# A minibinder meets a RelE/ParE toxin

Let's begin with an asparagine on a loop of our target, a type II toxin-antitoxin system RelE/ParE family toxin. Its backbone hydrogen-bonds directly to the backbone of a 92-residue minibinder. Every structure and binding outcome here is computed from modelled interfaces, and none is measured.

Here is the target: MIEIYFSQKAARQIKKLNKEAQKQIKKWKEEMQSLESPNQKGKALKGNLKGLWRYRINDYRLICLNDDKKLTILCLEVGHRKEIYKP

And the starting binder: MLAELRALFRELEPIVARAGLTRAREMILDAVIDTVAAAGDSPEQRRVVEMARRLRRRYGGRDVPFTPDEARRADRIQRRLKELGIDLGRQQ

The predicted pose of the binder on its target:
């Protein structure tokens, strides 16, 4: 259904997280794969991040590039809510 | 794949030279750079990476609205770059 990919940067960011956070991201991935559209969850970003989507997983955020026609999500960055969005 | 990336970057340059790169587009370009660099270090891969880094260095941080024609062309280019990035990422 929905195919979910992680950029090199996002993969490195995930690897630095504790095991519980990695488990929650895997759970999020499984939940998203059953949806009809990547845009059914999360929120469209605005301003200079316009065109990207954000998903929330507890204290973590995923910044993604979605294609709702091909049903793909490319996660570009993963980080703690206090650190993601830094200019 | 690499020749197509070079062609896409050549097509993109006049658009971003006039209008710049938004932060979102910078992040997409960085993801493509990282993916190509991780796939190998051939002269062709280095050329592709350098083309993309030059666009990033030179035109980042500006945000001028695209004309309708520029928007249409940039959307096509961005979609193709995403597809190529996903294809390269599947090697992981």
């Amino acid at each position: 259904m929905i195919e979910i990919y992680f950029s090199q940067k996002a993969a490195r960011q995930i690897k630095k997280l504790n095991k519980e956070a990695q488990k929650q991201i895997k759970k999020w991935k499984e939940e998203m794969q059953s949806l009809e559209s990547p845009n059914q969850k999360g929120k469209a970003l605005k301003g200079n991040l316009k065109g990207l989507w954000r998903y929330r997983i507890n204290d973590y955020r995923l910044i993604c590039l979605n294609d709702d026609k091909k049903l793909t999500i490319l996660c570009l960055e993963v980080g703690h809510r206090k650190e993601i969005y830094k200019p | 794949m690499l020749a197509e990336l070079r062609a896409l970057f050549r097509e993109l340059e006049p658009i971003v030279a006039r209008a710049g790169l938004t932060r979102a587009r910078e992040m997409i370009l960085d993801a493509v750079i990282d993916t190509v660099a991780a796939a190998g270090d051939s002269p062709e891969q280095r050329r592709v990476v350098e083309m993309a880094r030059r666009l990033r260095r030179r035109y980042g941080g500006r945000d001028v609205p695209f004309t309708p024609d520029e928007a249409r062309r940039a959307d096509r280019i961005q979609r193709r770059l995403k597809e190529l990035g996903i294809d390269l990422g599947r090697q992981q």

That asparagine, N48, meets binder R23 and A24 at the start of helix 2. Binder helix 4 lies against the target's strands. We make each variant from the best design so far, the incumbent, and compare the two.

## Helix 2 and the binder's outskirts

We start with M27V/A38L. Binder M27 nestles against target L52, I63, L76 and E77, while A38 grazes target Q8. By the model's reckoning, this variant is a far weaker binder than the incumbent. No reliable pose emerges. Valine may be too short for that largely hydrophobic patch, but we can't separate the substitutions.

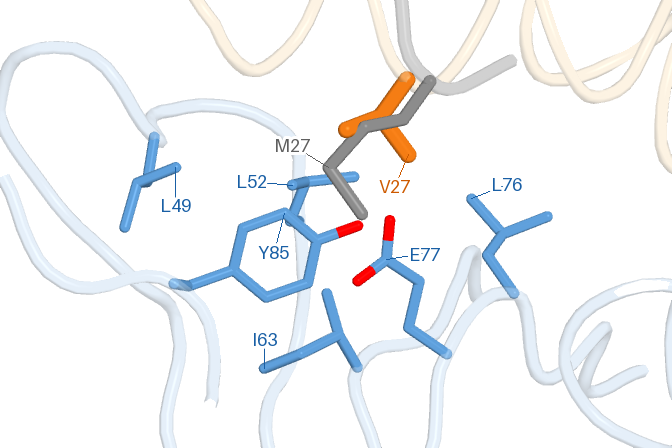
M27V, with the old side chain gray, the new one orange, and target residues including L52, I63 and L76 blue. Throughout, dashed lines are the polar contacts of just the one model drawn; some don't hold up in repeat predictions, and the text doesn't count them.

Now take D34E/D87E. Binder D34 rests against target Q8, and D87 has no steady partner. In our computational screen, the pair is predicted to strengthen binding greatly, and it becomes the incumbent. E34 hydrogen-bonds to the backbone of target Q8 and K9, plausibly thanks to its extra methylene, while E87 brushes target K70. Binder D75 and Q78 also pick up target K50, though binder K82 loses contacts.

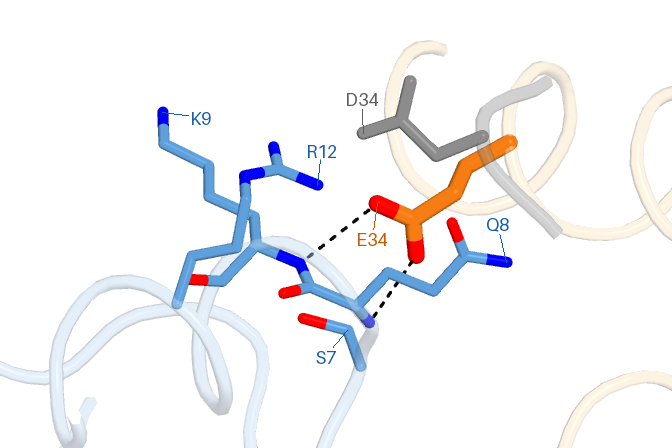
D34E beside target S7, Q8, K9 and R12.

S42T/D69A changes a binder loop residue and a helix 4 residue, neither in steady contact with the target. What it does, basically, is leave predicted binding about as it was, so we keep the incumbent. The new side chains find no partners either, which probably explains the indifference.

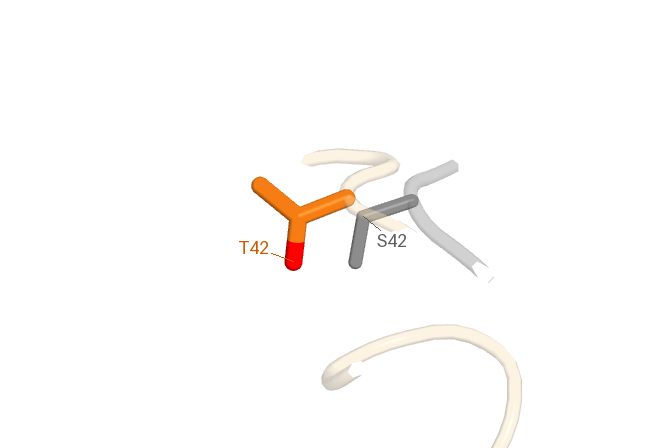
S42T, with no target residue near enough to draw.

Next is R23I/Q45H. Binder R23 touches target N48 and L49 and forms a salt bridge with target E77; Q45 has no lasting contact. This variant's engagement with the target likely fades. Isoleucine keeps the backbone pairing and the packing, but the salt bridge and a further hydrogen bond to N48 disappear. That could explain the decline, although the partnerless H45 may contribute.

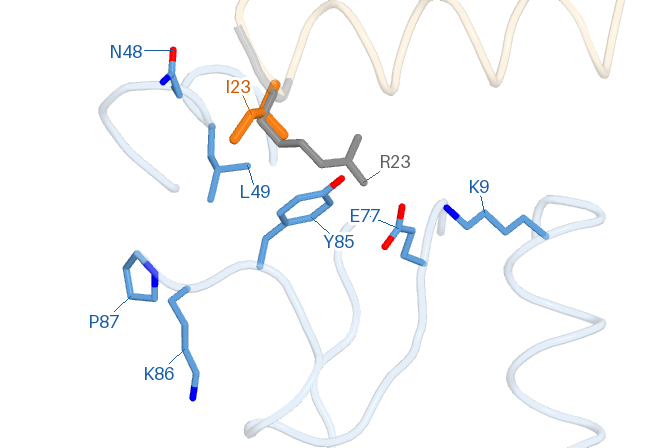
R23I among target residues including K9, N48, L49 and E77.

On either side of that arginine, consider T22Y/A24K. Binder T22 leans on target N48, and A24 tucks against target L49 and L52. Introducing these substitutions sharply decreases predicted affinity. The model can't place the binder with confidence. A long, charged lysine may not fit against the leucines, though the bulky tyrosine is also suspect.

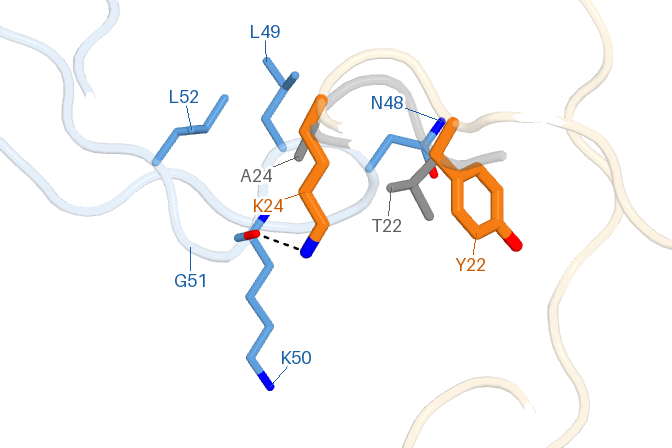
T22Y/A24K along the target loop from N48 to L52.

E34L/D75E alters binder E34, bonded to the backbone of target Q8 and K9, and D75, paired with target K50. Introduced into this binder, it is a large setback for predicted binding. We get no trustworthy structure to inspect. Leucine's side chain can't accept hydrogen bonds, but its share of the loss is unknown.

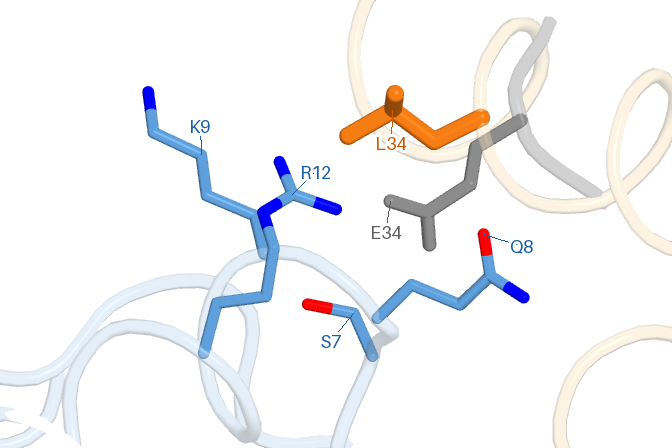
E34L near target S7, Q8, K9 and R12.

## The target's strands and flanking loops

In the incumbent, binder I86 lies across target L65, D67, T72 and L74, and E87 just reaches target K70. We try I86S/E87D. The model rates this variant a much weaker binder. Neither new residue holds a steady contact. Small, polar serine probably leaves the strand surface uncovered, and the shorter acid may add to the cost.

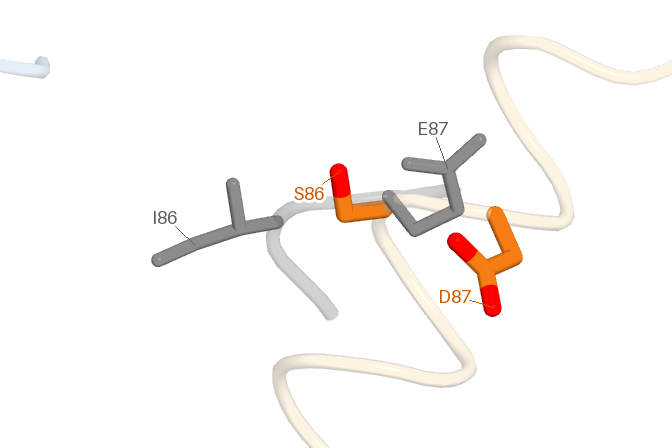
I86S/E87D, with the old binder laid onto the new pose and no target residue close enough to draw.

A31L/I86N changes that same isoleucine along with binder A31, which skims target L76. Our screen predicts weaker binding. L31 gains packing against target L74 and L76, but N86 retains only target L65, and binder R90 loses its salt bridge to target E3. Again, a polar residue at 86 seems a poor match, though it isn't tested alone.

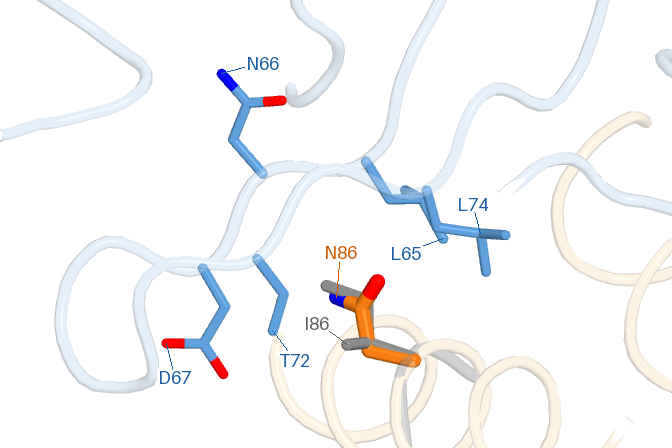
I86N facing target L65, N66, D67, T72 and L74.

A24G removes just the binder methyl group that sits against target L49 and L52. What this does, basically, is reduce modelled binding severely. The backbone bond to target N48 survives, but this position no longer touches either leucine. Alanine probably fills a small hydrophobic space, and it also favors a helix more than glycine does.

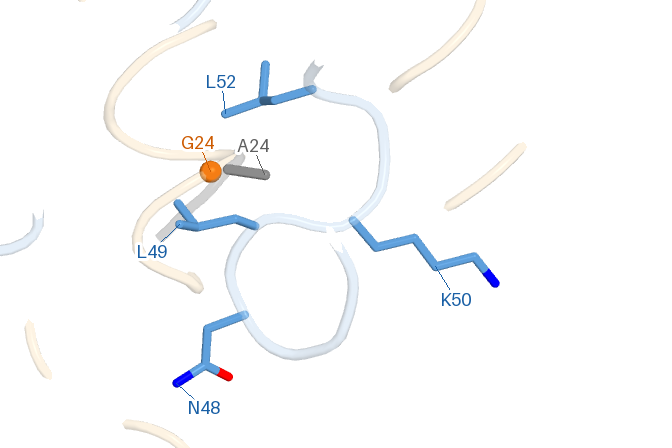
A24G beside target N48, L49, K50 and L52.

D75Q neutralizes the binder aspartate that forms a salt bridge with target K50. Engagement with the target likely fades a great deal. Glutamine finds no steady partner, and binder Q78 loses its bond to the K50 backbone. The charge pair seems to help hold helix 4 against this loop.

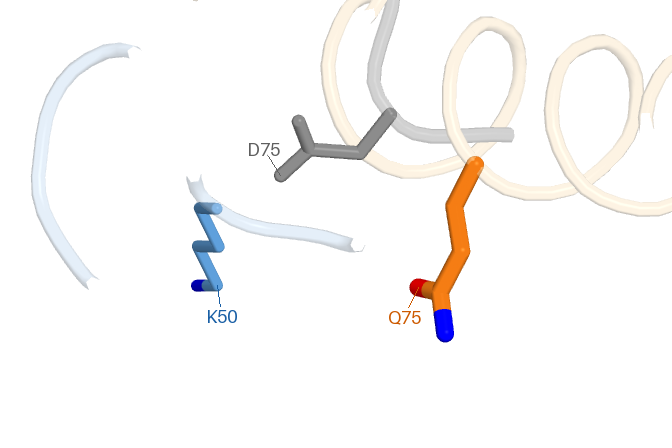
D75Q with target K50.

R23K/E34K puts lysines where the binder reaches target E77 and the backbone of target Q8 and K9. Introducing them greatly decreases computed affinity. K23 keeps its bonds to target N48 but, like isoleucine earlier, misses E77, while K34 only grazes Q8. Positive charge alone apparently doesn't replace arginine, and lysine should suit the start of a target helix less well than an acid. Either change could dominate.

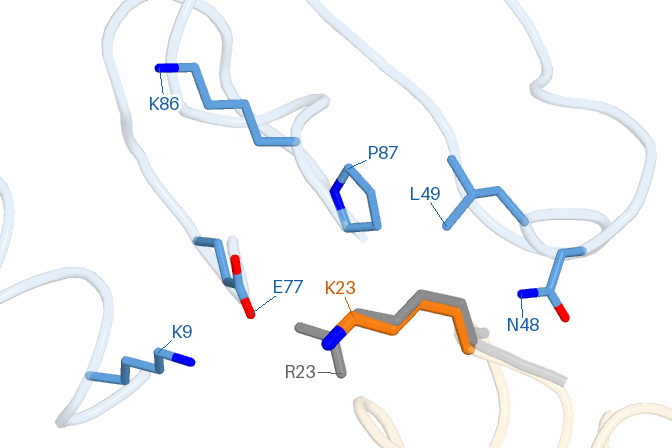
R23K among target residues including N48, L49 and E77.

## Along helix 4

S42T/E87D combines the binder's noncontacting loop serine with the glutamate that brushes target K70. In this binder, it is a major setback for predicted binding. Neither new residue has a steady contact, and the bridge from binder D75 to target K50 goes. Since S42T appeared harmless in its earlier pairing, suspicion falls on E87D, although so faint a contact hardly explains the size of the loss.

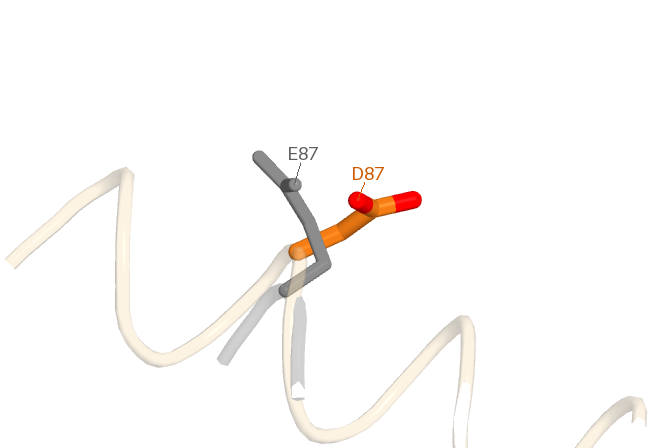
E87D, with the old binder superposed on the new pose and no target residue within drawing range.

E87P changes that glutamate near target K70 by itself. By the model's reckoning, this is a far weaker binder. Proline makes no lasting contact, the pose shifts, and binder D75 and Q78 both release target K50. Proline may distort the helix, but with aspartate also faring poorly, glutamate's reach may matter too.

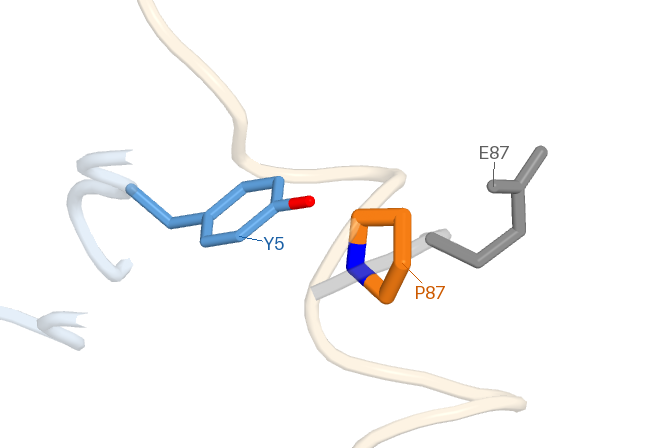
E87P and target Y5, with the old binder laid onto the new pose.

Now G85L, at a binder glycine that scarcely meets target L74. In our screen, it is predicted to strengthen binding, and we carry it forward. Leucine settles against L74, although binder I86 loses touch with target L65. The likely gains are buried hydrophobic surface and a steadier helix.

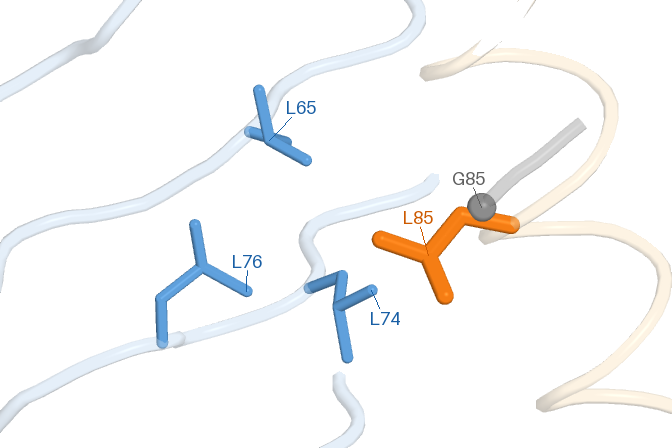
G85L facing target L65, L74 and L76.

On this new incumbent we make A31Y/R90W. Binder A31 lightly touches target L76, while R90 pairs with target E3 and rests on target Y5. Basically, the substitutions cut expected binding sharply. Y31 reaches target S7, L74 and L76; W90 keeps Y5 but loses the salt bridge. Binder L85 also comes off L74, so crowding, the lost charge or both could be responsible.

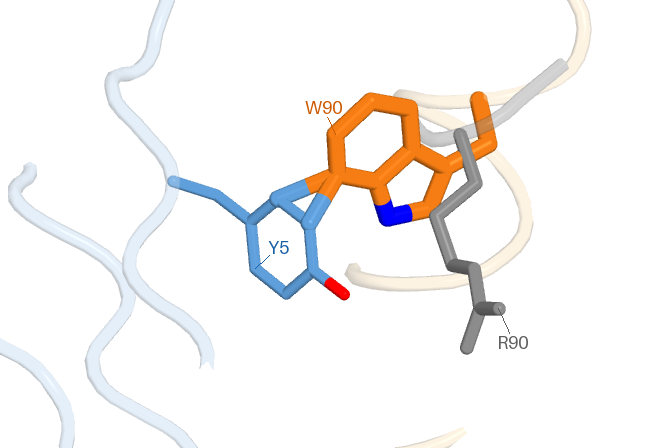
R90W beside target Y5, with the old binder superposed on the new pose.

Q78Y replaces the binder glutamine that hydrogen-bonds to the backbone of target K50. This variant's engagement likely falls steeply. Tyrosine finds no stable contact, and binder D75 loses its bridge to K50. A rigid ring presumably can't present a hydrogen-bond donor where the flexible amide does.

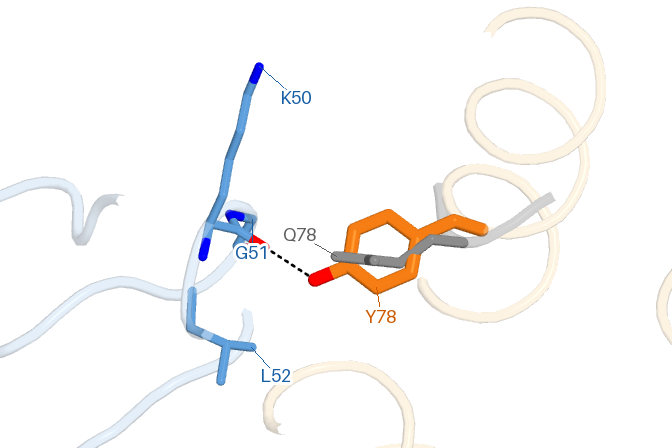
Q78Y near target K50, G51 and L52.

L85G/E87D restores two starting residues. In the incumbent, binder L85 covers target L74, and E87 now forms a salt bridge with target K70. Introducing the pair greatly decreases predicted affinity. Both contacts vanish, as do the polar links to target K50. Binder K82 gains hydrogen bonds, but these apparently don't compensate.

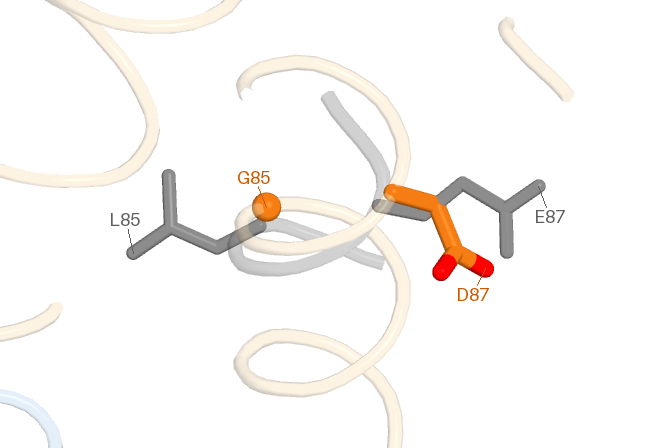
L85G/E87D, with the old binder laid onto the new pose and no target residue near enough to show.

Consider E26Q/G89V, at positions in binder helices 2 and 4 that have no steady target contact. Introduced here, it is an improvement for predicted binding and becomes the incumbent. V89 fits against target Y5 and L74, Q26 remains without a partner, and binder R23 gains a bond to the backbone of target K86. The added packing is a plausible reason, but removing the charge at 26 may matter too.

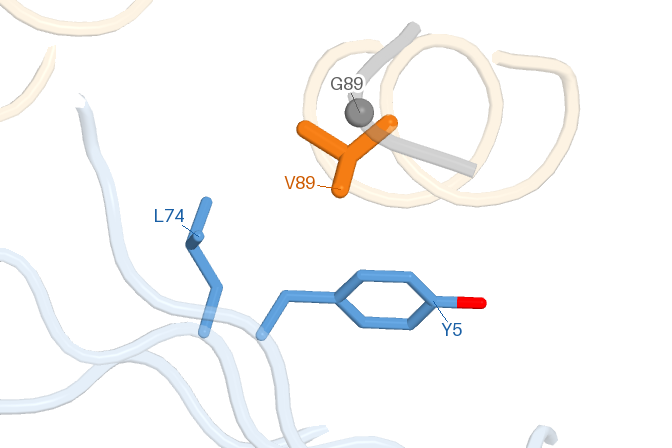
G89V with target Y5 and L74.

## The whole interface

That variant is our best overall. It carries E26Q/D34E/G85L/D87E/G89V and is predicted to bind far better than the starting design.

Its sequence is: MLAELRALFRELEPIVARAGLTRARQMILDAVIETVAAAGDSPEQRRVVEMARRLRRRYGGRDVPFTPDEARRADRIQRRLKELLIELVRQQ

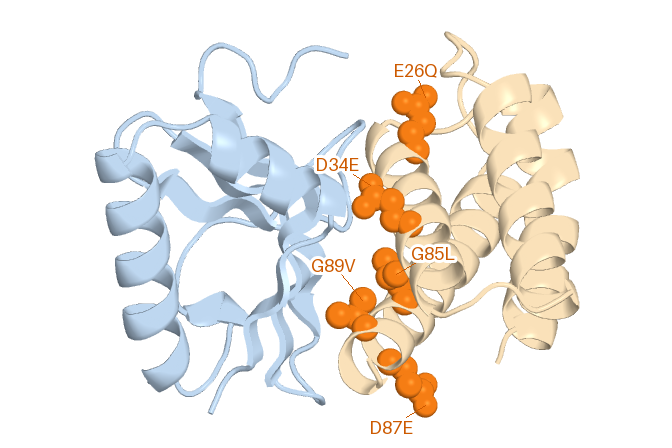
The final complex, with the target pale blue, the binder pale orange and side chains that differ from the start as orange spheres.

So what does this target want? On binder helix 2, the predictions favor alanine at 24, against target L49 and L52 and beside the backbone pairing with N48. Paired substitutions also point, less directly, to arginine at 23 for target E77, methionine at 27 for the hydrophobic patch, and glutamate at 34 for the backbone of target Q8 and K9.

On helix 4, they favor aliphatic side chains at 85, 86 and 89, covering the target's strands around Y5, T72 and L74. Polar contacts frame that patch: binder D75 and Q78 hold target K50, binder E87 reaches target K70, and binder R90 pairs with target E3. Single substitutions give the clearest support at 75, 78 and 85.

The predictions argue against glycine at 24, losing the charge at 75, a bulky ring at 78 and proline at 87. More tentatively, they disfavor polar residues at 86, a shorter acid at 87, and giving up the acid at 34.